Mutating a minibinder against UPF0102 protein HMPREF0724_10941

The target is UPF0102 protein HMPREF0724_10941, from Mycobacteriales.

Target sequence: MARNLALGAMGEELAASALTAAGMRILDRNWRCRHGELDLIAVDGDTIVFVEVKTRSGLGFGSPAEAVTYAKQRRIRMLAQRWLADSDRHWPHVRFDVVAVLVDRRREPAVTHLPAVF

Starting binder sequence: SERERAVEKIKQVIRSLFKRGKKEIALDVFFYILEDEGKDEPFKQEVKKFLKEKFALAGEDLSDEELEERYQEFLEEYERER

Co-folded model of the target and the binder:
Amino acid sequence: MARNLALGAMGEELAASALTAAGMRILDRNWRCRHGELDLIAVDGDTIVFVEVKTRSGLGFGSPAEAVTYAKQRRIRMLAQRWLADSDRHWPHVRFDVVAVLVDRRREPAVTHLPAVF
Amino acid sequence: SERERAVEKIKQVIRSLFKRGKKEIALDVFFYILEDEGKDEPFKQEVKKFLKEKFALAGEDLSDEELEERYQEFLEEYERER
């Protein structure tokens, strides 16, 4: 538990920093409702962006850019609609991004932002 | 250098967690670093020094003995989860 929480927190902070450096503004983190949670919610101009953060440790298997499963995509879209329904503002554009974070044991953590992946 | 940039990235994480009121998670991030055999000793000591400074500014003087006790708890929790 504590180890997984630490890795996840590192990934989310690094992702948030990268999105901010790219000119986006973080509105919410770890937004929860009874049906699940959303990792990061950000603004890019007039676009509301729902960001899934995928964090891996080491030089393990698989690409950090691996696709989000269809089941996860549906859940993220459903949660995004609930977040939007609670919002006082209308967002004319909606986007779903992935940020892949690799925590390398011997190198600077690698952060890859994949916009509009679903 | 790569190591210096890696240290600064971890410091950024710790700093942000303290600003967000999540100092206990910042401690767990440090313990994750300690457990990682791939990080060299100067890396670990640099992060430790920074972490203790952040705790001191928050009004908590973490001794090395207390830090070691919490680290053993972290390791025990990890073993229990295997």
């Amino acid at each position: 538990m504590a180890r997984n929480l630490a890795l996840g927190a590192m990934g989310e902070e690094l992702a948030a920093s990268a999105l901010t450096a790219a000119g986006m503004r973080i509105l919410d983190r770890n937004w929860r409702c009874r049906h699940g949670e959303l990792d990061l919610i950000a603004v890019d101009g007039d676009t509301i962006v729902f960001v899934e953060v995928k964090t891996r440790s080491g030089l393990g298997f698989g690409s950090p850019a691996e696709a989000v499963t269809y089941a996860k995509q549906r859940r993220i879209r459903m949660l995004a609609q609930r977040w939007l329904a609670d919002s006082d503002r209308h967002w004319p554009h909606v986007r779903f991004d992935v940020v892949a974070v690799l925590v390398d044991r011997r190198r600077e953590p690698a952060v890859t932002h994949l916009p509009a992946v679903f | 250098s790569e190591r210096e940039r890696a240290v600064e990235k971890i410091k950024q994480v710790i700093r942000s967690l303290f600003k967000r009121g999540k100092k206990e998670i910042a401690l767990d991030v440090f313990f994750y670093i300690l457990e990682d055999e791939g990080k060299d000793e100067p890396f670990k000591q640099e992060v430790k020094k920074f972490l203790k400074e952040k705790f001191a500014l928050a009004g908590e003087d973490l001794s090395d003995e207390e830090l070691e006790e919490r680290y053993q708890e972290f390791l025990e929790e990890y073993e229990r989860e295997r």

All structures and binding outcomes here are computed predictions, not laboratory measurements.

1. Problem: The binder changes D to Q at position 36 and K to Q at position 39, both in a loop. D36 grazes target R105, while K39 rests on it and hydrogen-bonds to the backbone of target D104 and R105. Does recognition improve? Solution: No, predicted recognition worsens, and the starting design remains the incumbent, the best so far. No reliable pose emerges to show which mutation is responsible.

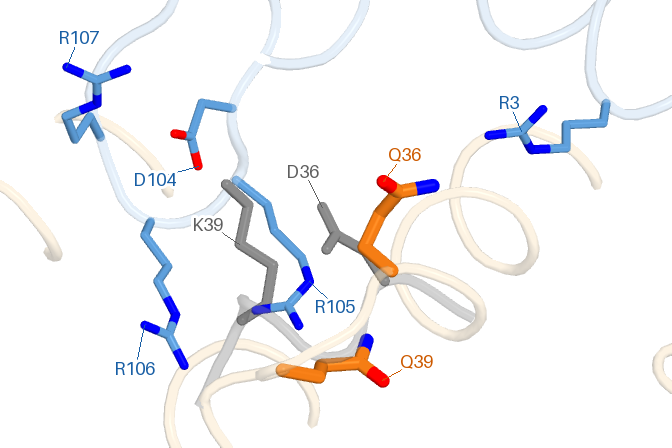
Close-up of K to Q at position 39 and D to Q at position 36, with old side chains gray, new ones orange, and target R3 and D104 through R107 blue. In every panel, a dashed line is a polar contact in that particular model; a bond that most other predictions lack is treated as absent in the text.

2. Problem: Binder helix 1 takes E to Y at position 2 and K to R at position 9. E2 forms a salt bridge with target R107; K9 forms one with target E108 and touches target L14 and P109. Does this variant bind better? Solution: No, it is predicted to bind far worse. Its placement on the target is uncertain, leaving the cause open.

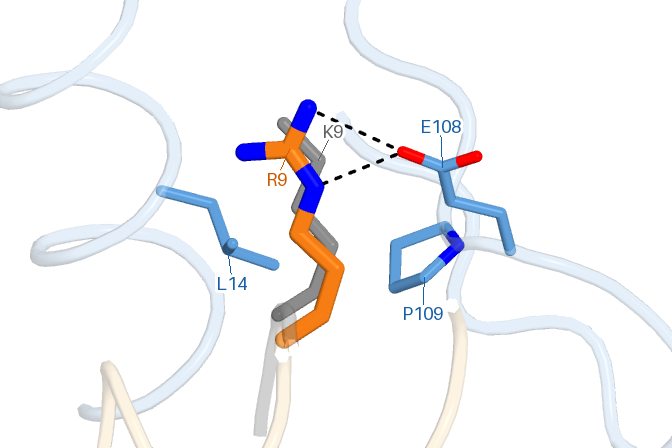
K to R at position 9, with target L14, E108 and P109.

3. Problem: The mutations are L to K at position 17 and K to W at position 39. Binder L17, in helix 1, lies against target E13, and K39 holds the target backbone at D104 and R105. Is affinity gained or lost? Solution: Much predicted affinity is lost. There is no dependable pose, though lysine may be a poor substitute for leucine's nonpolar packing.

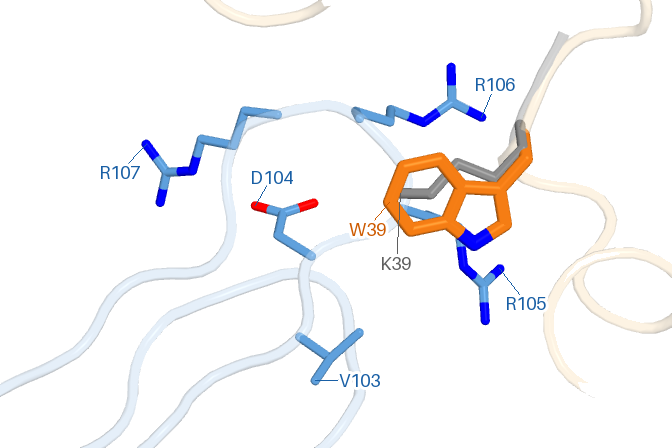
K to W at position 39, with target V103 through R107.

4. Problem: This variant has R to S at position 5 and D to R at position 36. Binder R5, in helix 1, pairs with target E108, and D36 brushes target R105. Better, worse or a tie? Solution: Far worse, by prediction. The pose is unresolved, but removing a salt bridge and adding positive charge near the target's R105 to R107 loop could both hurt.

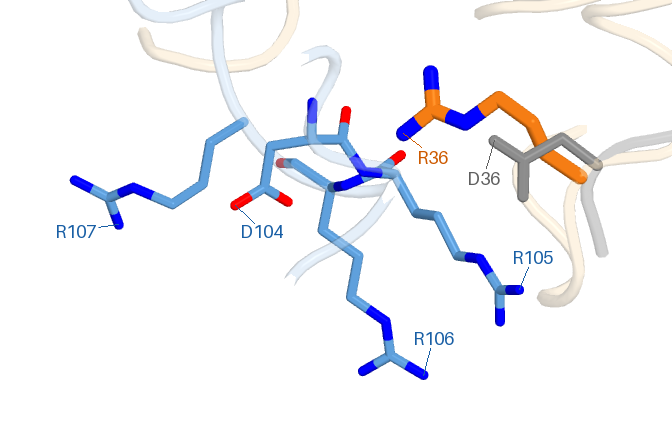
D to R at position 36, overlaid on the earlier design's pose, with target D104 through R107.

5. Problem: The binder takes D to I at position 28, in helix 2, and E to M at position 81, in helix 4. D28 skims target A2 and A6, and E81 hydrogen-bonds to the backbone of target M1. Is complex formation favored or disfavored? Solution: Disfavored in the prediction. I28 settles against both alanines, but M81 has no lasting contact. The binder shifts, and its E2 and K9 lose their salt bridges, so the losses may outweigh the new packing.

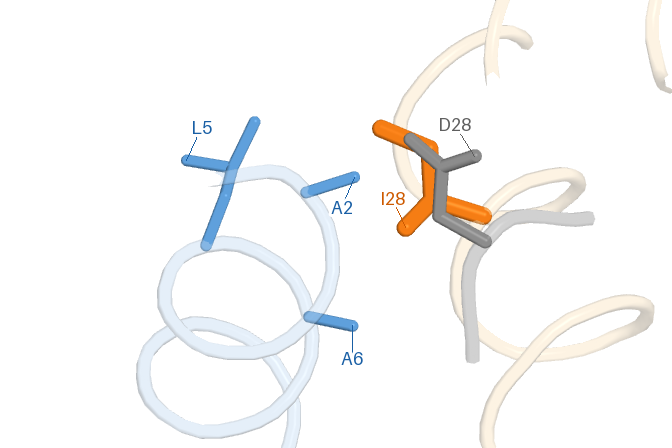
D to I at position 28, with target A2, L5 and A6.

6. Problem: The mutations are R to Y at position 20, in helix 1, and E to F at position 77, in helix 4. Binder R20 forms a salt bridge with target E13 and lies against the like-charged target R29; E77 touches target A2. Is recognition improved? Solution: No, predicted recognition worsens greatly. No trustworthy pose results, but tyrosine cannot keep the salt bridge, which may contribute.

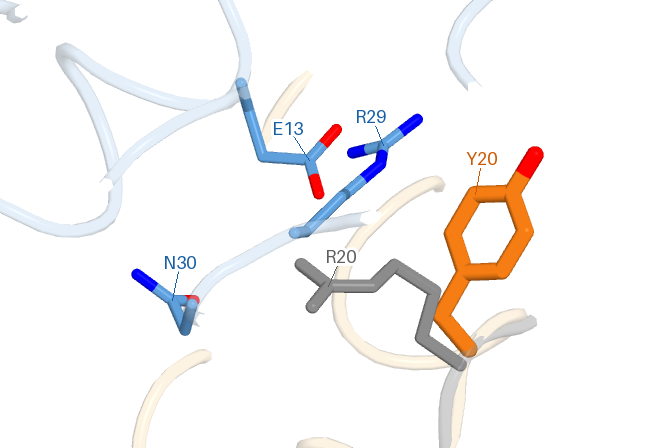
R to Y at position 20, with target E13, R29 and N30.

7. Problem: The only mutation is K to G at position 9, removing the binder side chain that meets target L14, E108 and P109. Does binding go up? Solution: No, predicted binding drops sharply, with no settled pose. Glycine offers no side chain for packing, and its flexibility may also loosen helix 1.

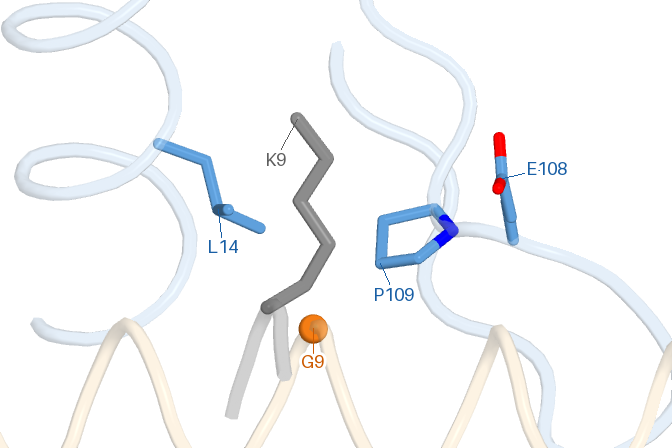
K to G at position 9, with target L14, E108 and P109.

8. Problem: The binder loop takes K to Y at position 39. K39 leans on target R105 and hydrogen-bonds to the backbone there and at target D104. Does the variant gain or lose affinity? Solution: It gains a great deal of predicted affinity and becomes the incumbent. Y39 lies against target R105 without those hydrogen bonds, and binder E2 loses its salt bridge. The likely benefit is an aromatic ring against arginine, with one less positive charge beside a positive target loop.

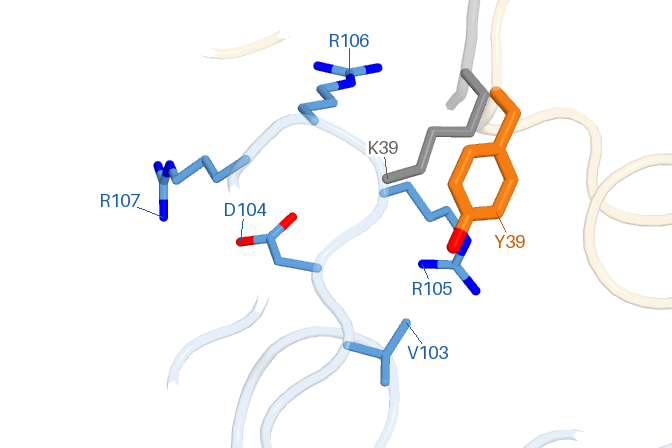
K to Y at position 39, with target V103 through R107.

9. Problem: The variant adds K to A at position 9 and Y to D at position 78. Binder K9 contacts target L14, E108 and P109, while Y78, in helix 4, rests on target R3. Better, worse or a tie? Solution: Better in the prediction, so both mutations join the incumbent. Binder A9 touches only target P109, D78 still meets target R3, and binder Q12 loses a hydrogen bond to target S17. Aspartate probably suits the nearby arginine, while alanine, unlike glycine, supports a helix. Neither mutation is tested alone.

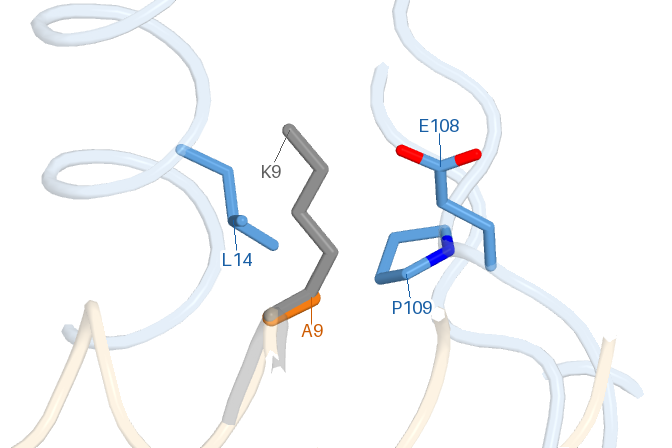
K to A at position 9, with target L14, E108 and P109.

10. Problem: The mutations are E to Y at position 2 and E to W at position 35. Binder E2 touches target R107, and E35, in helix 2, forms a salt bridge with target R3. Is complex formation favored or disfavored? Solution: Neither; predicted binding is about the same, and the incumbent stays. Each ring lies against the arginine its glutamate met, perhaps making up for the lost charge attraction.

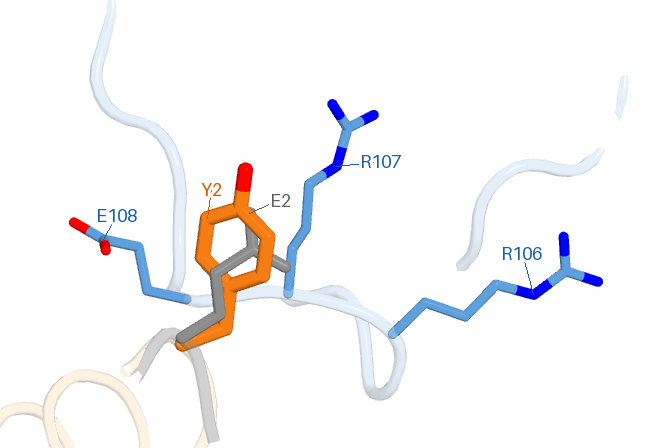
E to Y at position 2, with target R106, R107 and E108.

11. Problem: The binder changes L to N at position 17 and D to E at position 78. L17 sits against target E13, and D78 against target R3. Does recognition improve? Solution: No, predicted recognition is far poorer, and no reliable pose is found. Polar asparagine, a weak helix former, is a plausible cause, although the longer acid at position 78 may also fit badly.

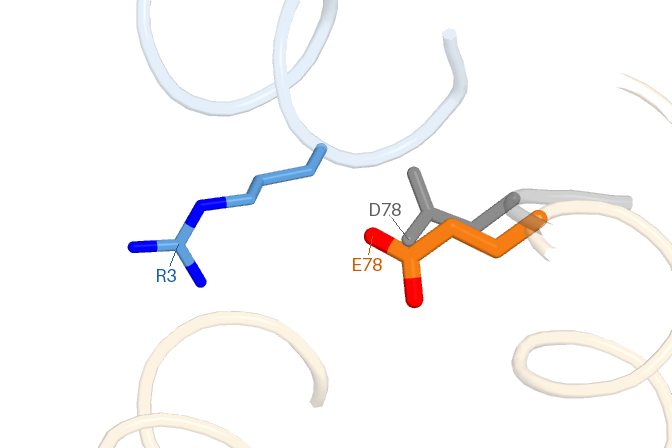
D to E at position 78, with target R3.

12. Problem: The variant carries A to K at position 6 and E to I at position 35. Binder A6, in helix 1, touches target R107, and E35 pairs with target R3. Does it bind better? Solution: No, it is expected to bind far worse. K6 meets target R107 and E108 and hydrogen-bonds to the backbone of target R105, while I35 hardly reaches target R3. Extra positive charge by the arginine loop, or a salt bridge lost without replacement packing, may be responsible.

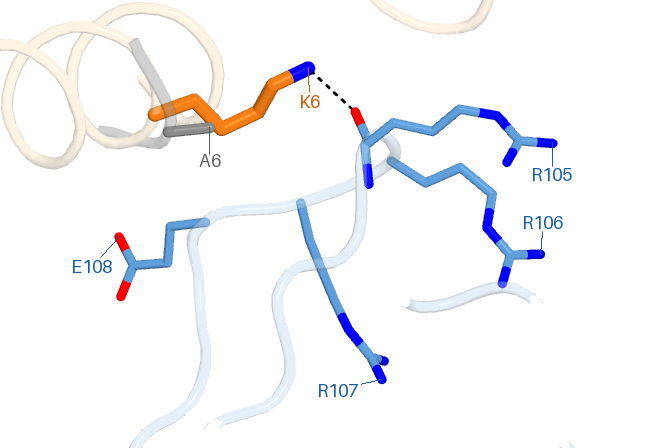
A to K at position 6, with target R105 through E108.

13. Problem: Here L to N at position 17 accompanies E to I at position 81. Binder L17 contacts target E13, and E81 hydrogen-bonds to the backbone of target M1 and A2. Is affinity gained or lost? Solution: Predicted affinity falls steeply, and the pose is uncertain. Every variant replacing L17 fares badly, suggesting that leucine matters, but each carries a second mutation.

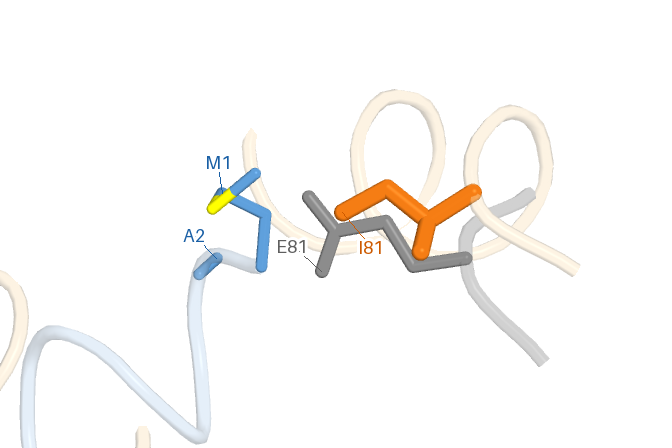
E to I at position 81, overlaid on the earlier design's pose, with target M1 and A2.

14. Problem: The mutations are R to D at position 3 and E to R at position 77. Binder R3, in helix 1, only grazes target R106, as E77 does target A2. Better, worse or a tie? Solution: Better, as computed, and both enter the incumbent. The new residues remain at the fringe, but binder D78 gains packing against target A2 and a hydrogen bond to the backbone of target R3. Direct contacts at the mutated positions explain little; reduced repulsion from target R106 may help.

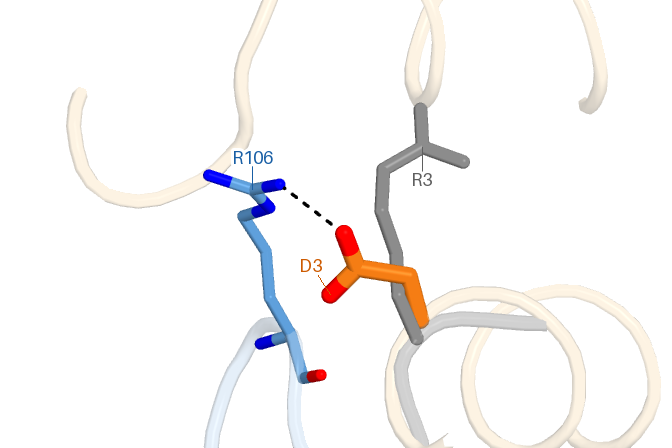
R to D at position 3, with target R106.

15. Problem: Binder helix 2 takes Y to V at position 32. Y32 spreads across target R3, A6, L7 and M10. Is complex formation favored or disfavored? Solution: Strongly disfavored in the prediction. V32 reaches only target R3, so valine appears too short to cover this largely nonpolar face of the target helix.

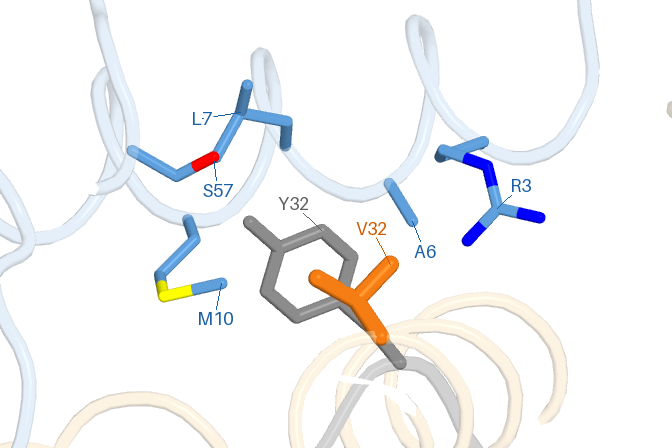
Y to V at position 32, with target R3, A6, L7, M10 and S57.

16. Problem: The variant has R to K at position 5 and Y to W at position 39. Binder R5 forms a salt bridge with target E108, and Y39 rests on target R105. Is recognition improved? Solution: No, predicted recognition worsens. W39 extends over target V103, D104 and R105, while K5 touches target E108 without the salt bridge. That loss may outweigh the wider packing, or tryptophan may fit less well.

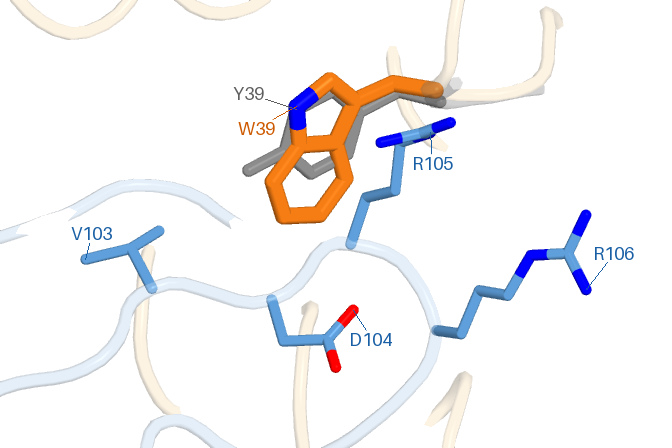
Y to W at position 39, with target V103 through R106.

17. Problem: The single mutation is R to W at position 20. Binder R20 lies against target E13 and R29, forming a salt bridge with the glutamate. Does binding go up? Solution: No, modelled binding is far weaker. W20 retains only target R29. As with tyrosine here, losing the salt bridge seems to cost more than is gained by easing repulsion between the arginines.

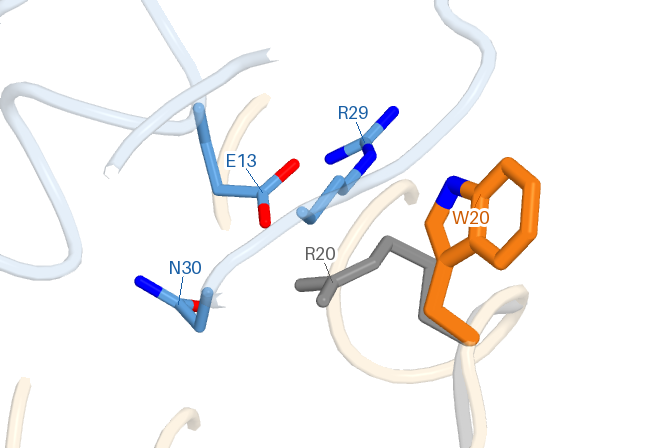
R to W at position 20, with target E13, R29 and N30.

18. Problem: The binder takes V to A at position 13 and D to N at position 78. V13, in helix 1, nestles among target M10, E13 and L14. D78 hydrogen-bonds to the target backbone from M1 to R3 and forms a salt bridge with that arginine. Is affinity gained or lost? Solution: The predicted loss is large. Binder A13 scarcely reaches the target, and N78 loses the salt bridge and the bond to target M1. Poorer packing and the missing charge could each contribute.

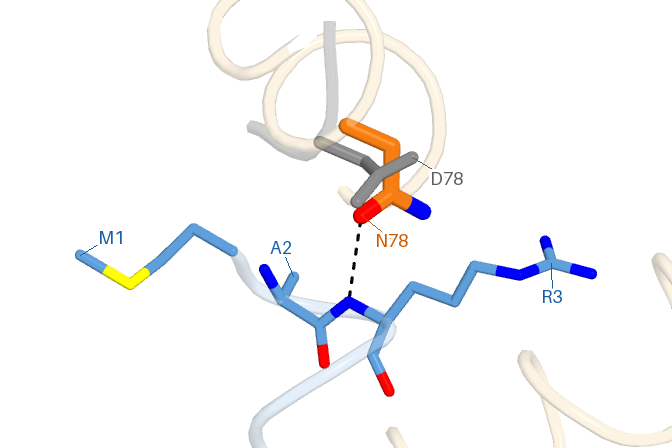
D to N at position 78, with target M1, A2 and R3.

19. Problem: The mutations are S to G at position 16, in helix 1, and D to Y at position 40, in the loop. Binder S16 hydrogen-bonds to target E13, and D40 forms a salt bridge with target R106. Better, worse or a tie? Solution: Worse, by prediction. G16 makes only glancing contact, and Y40 touches target R106 without pairing charges. Either lost polar interaction could explain the decline.

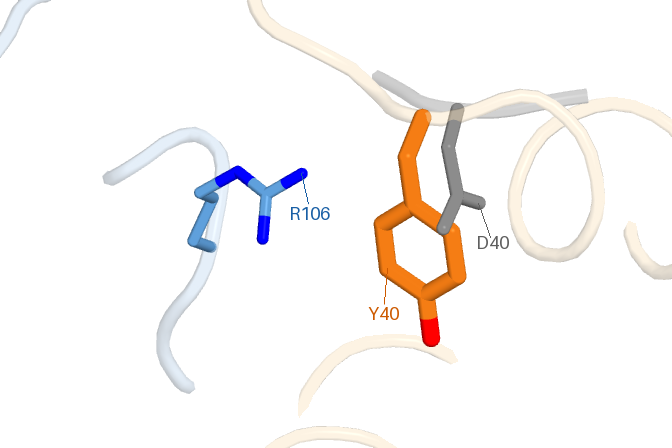
D to Y at position 40, with target R106.

The best design overall is variant 14, predicted to bind far better than the start. It carries R to D at position 3, K to A at position 9, K to Y at position 39, E to R at position 77 and Y to D at position 78.

Final binder sequence: SEDERAVEAIKQVIRSLFKRGKKEIALDVFFYILEDEGYDEPFKQEVKKFLKEKFALAGEDLSDEELEERYQEFLERDERER

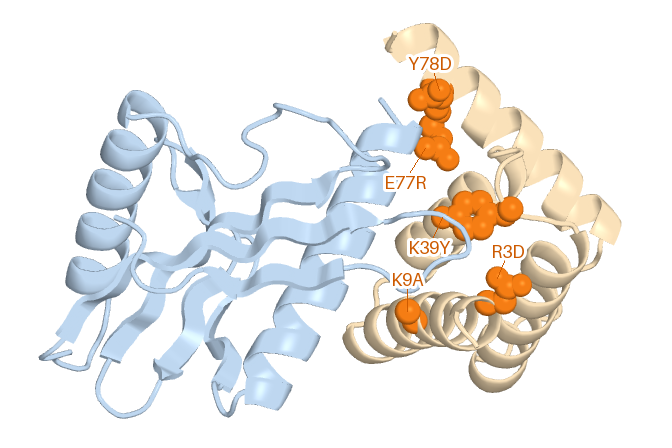
The final complex, with the target pale blue, the binder pale orange and side chains that differ from the start as orange spheres.

Against the target's first helix, the predictions favor a large aromatic at binder position 32 and nonpolar packing from V13 and L17, with binder S16 and R20 as polar partners for target E13. At the target's N-terminal end, they favor acids: binder E35 and D78 pair with target R3, and D78 and E81 accept backbone hydrogen bonds. Along the target's arginine-rich loop, they favor tyrosine at binder position 39, flanked by acidic D36 and D40, with a small residue at position 6 and binder R5 reaching target E108.

Single mutations support Y32, Y39 and R20 most directly; the other preferences are inferred from paired changes and modelled contacts. The predictions argue against positive charge facing target R105 to R107, glycine in binder helix 1, smaller side chains at positions 13 and 32, and trading the salt bridge at position 20 for an aromatic ring.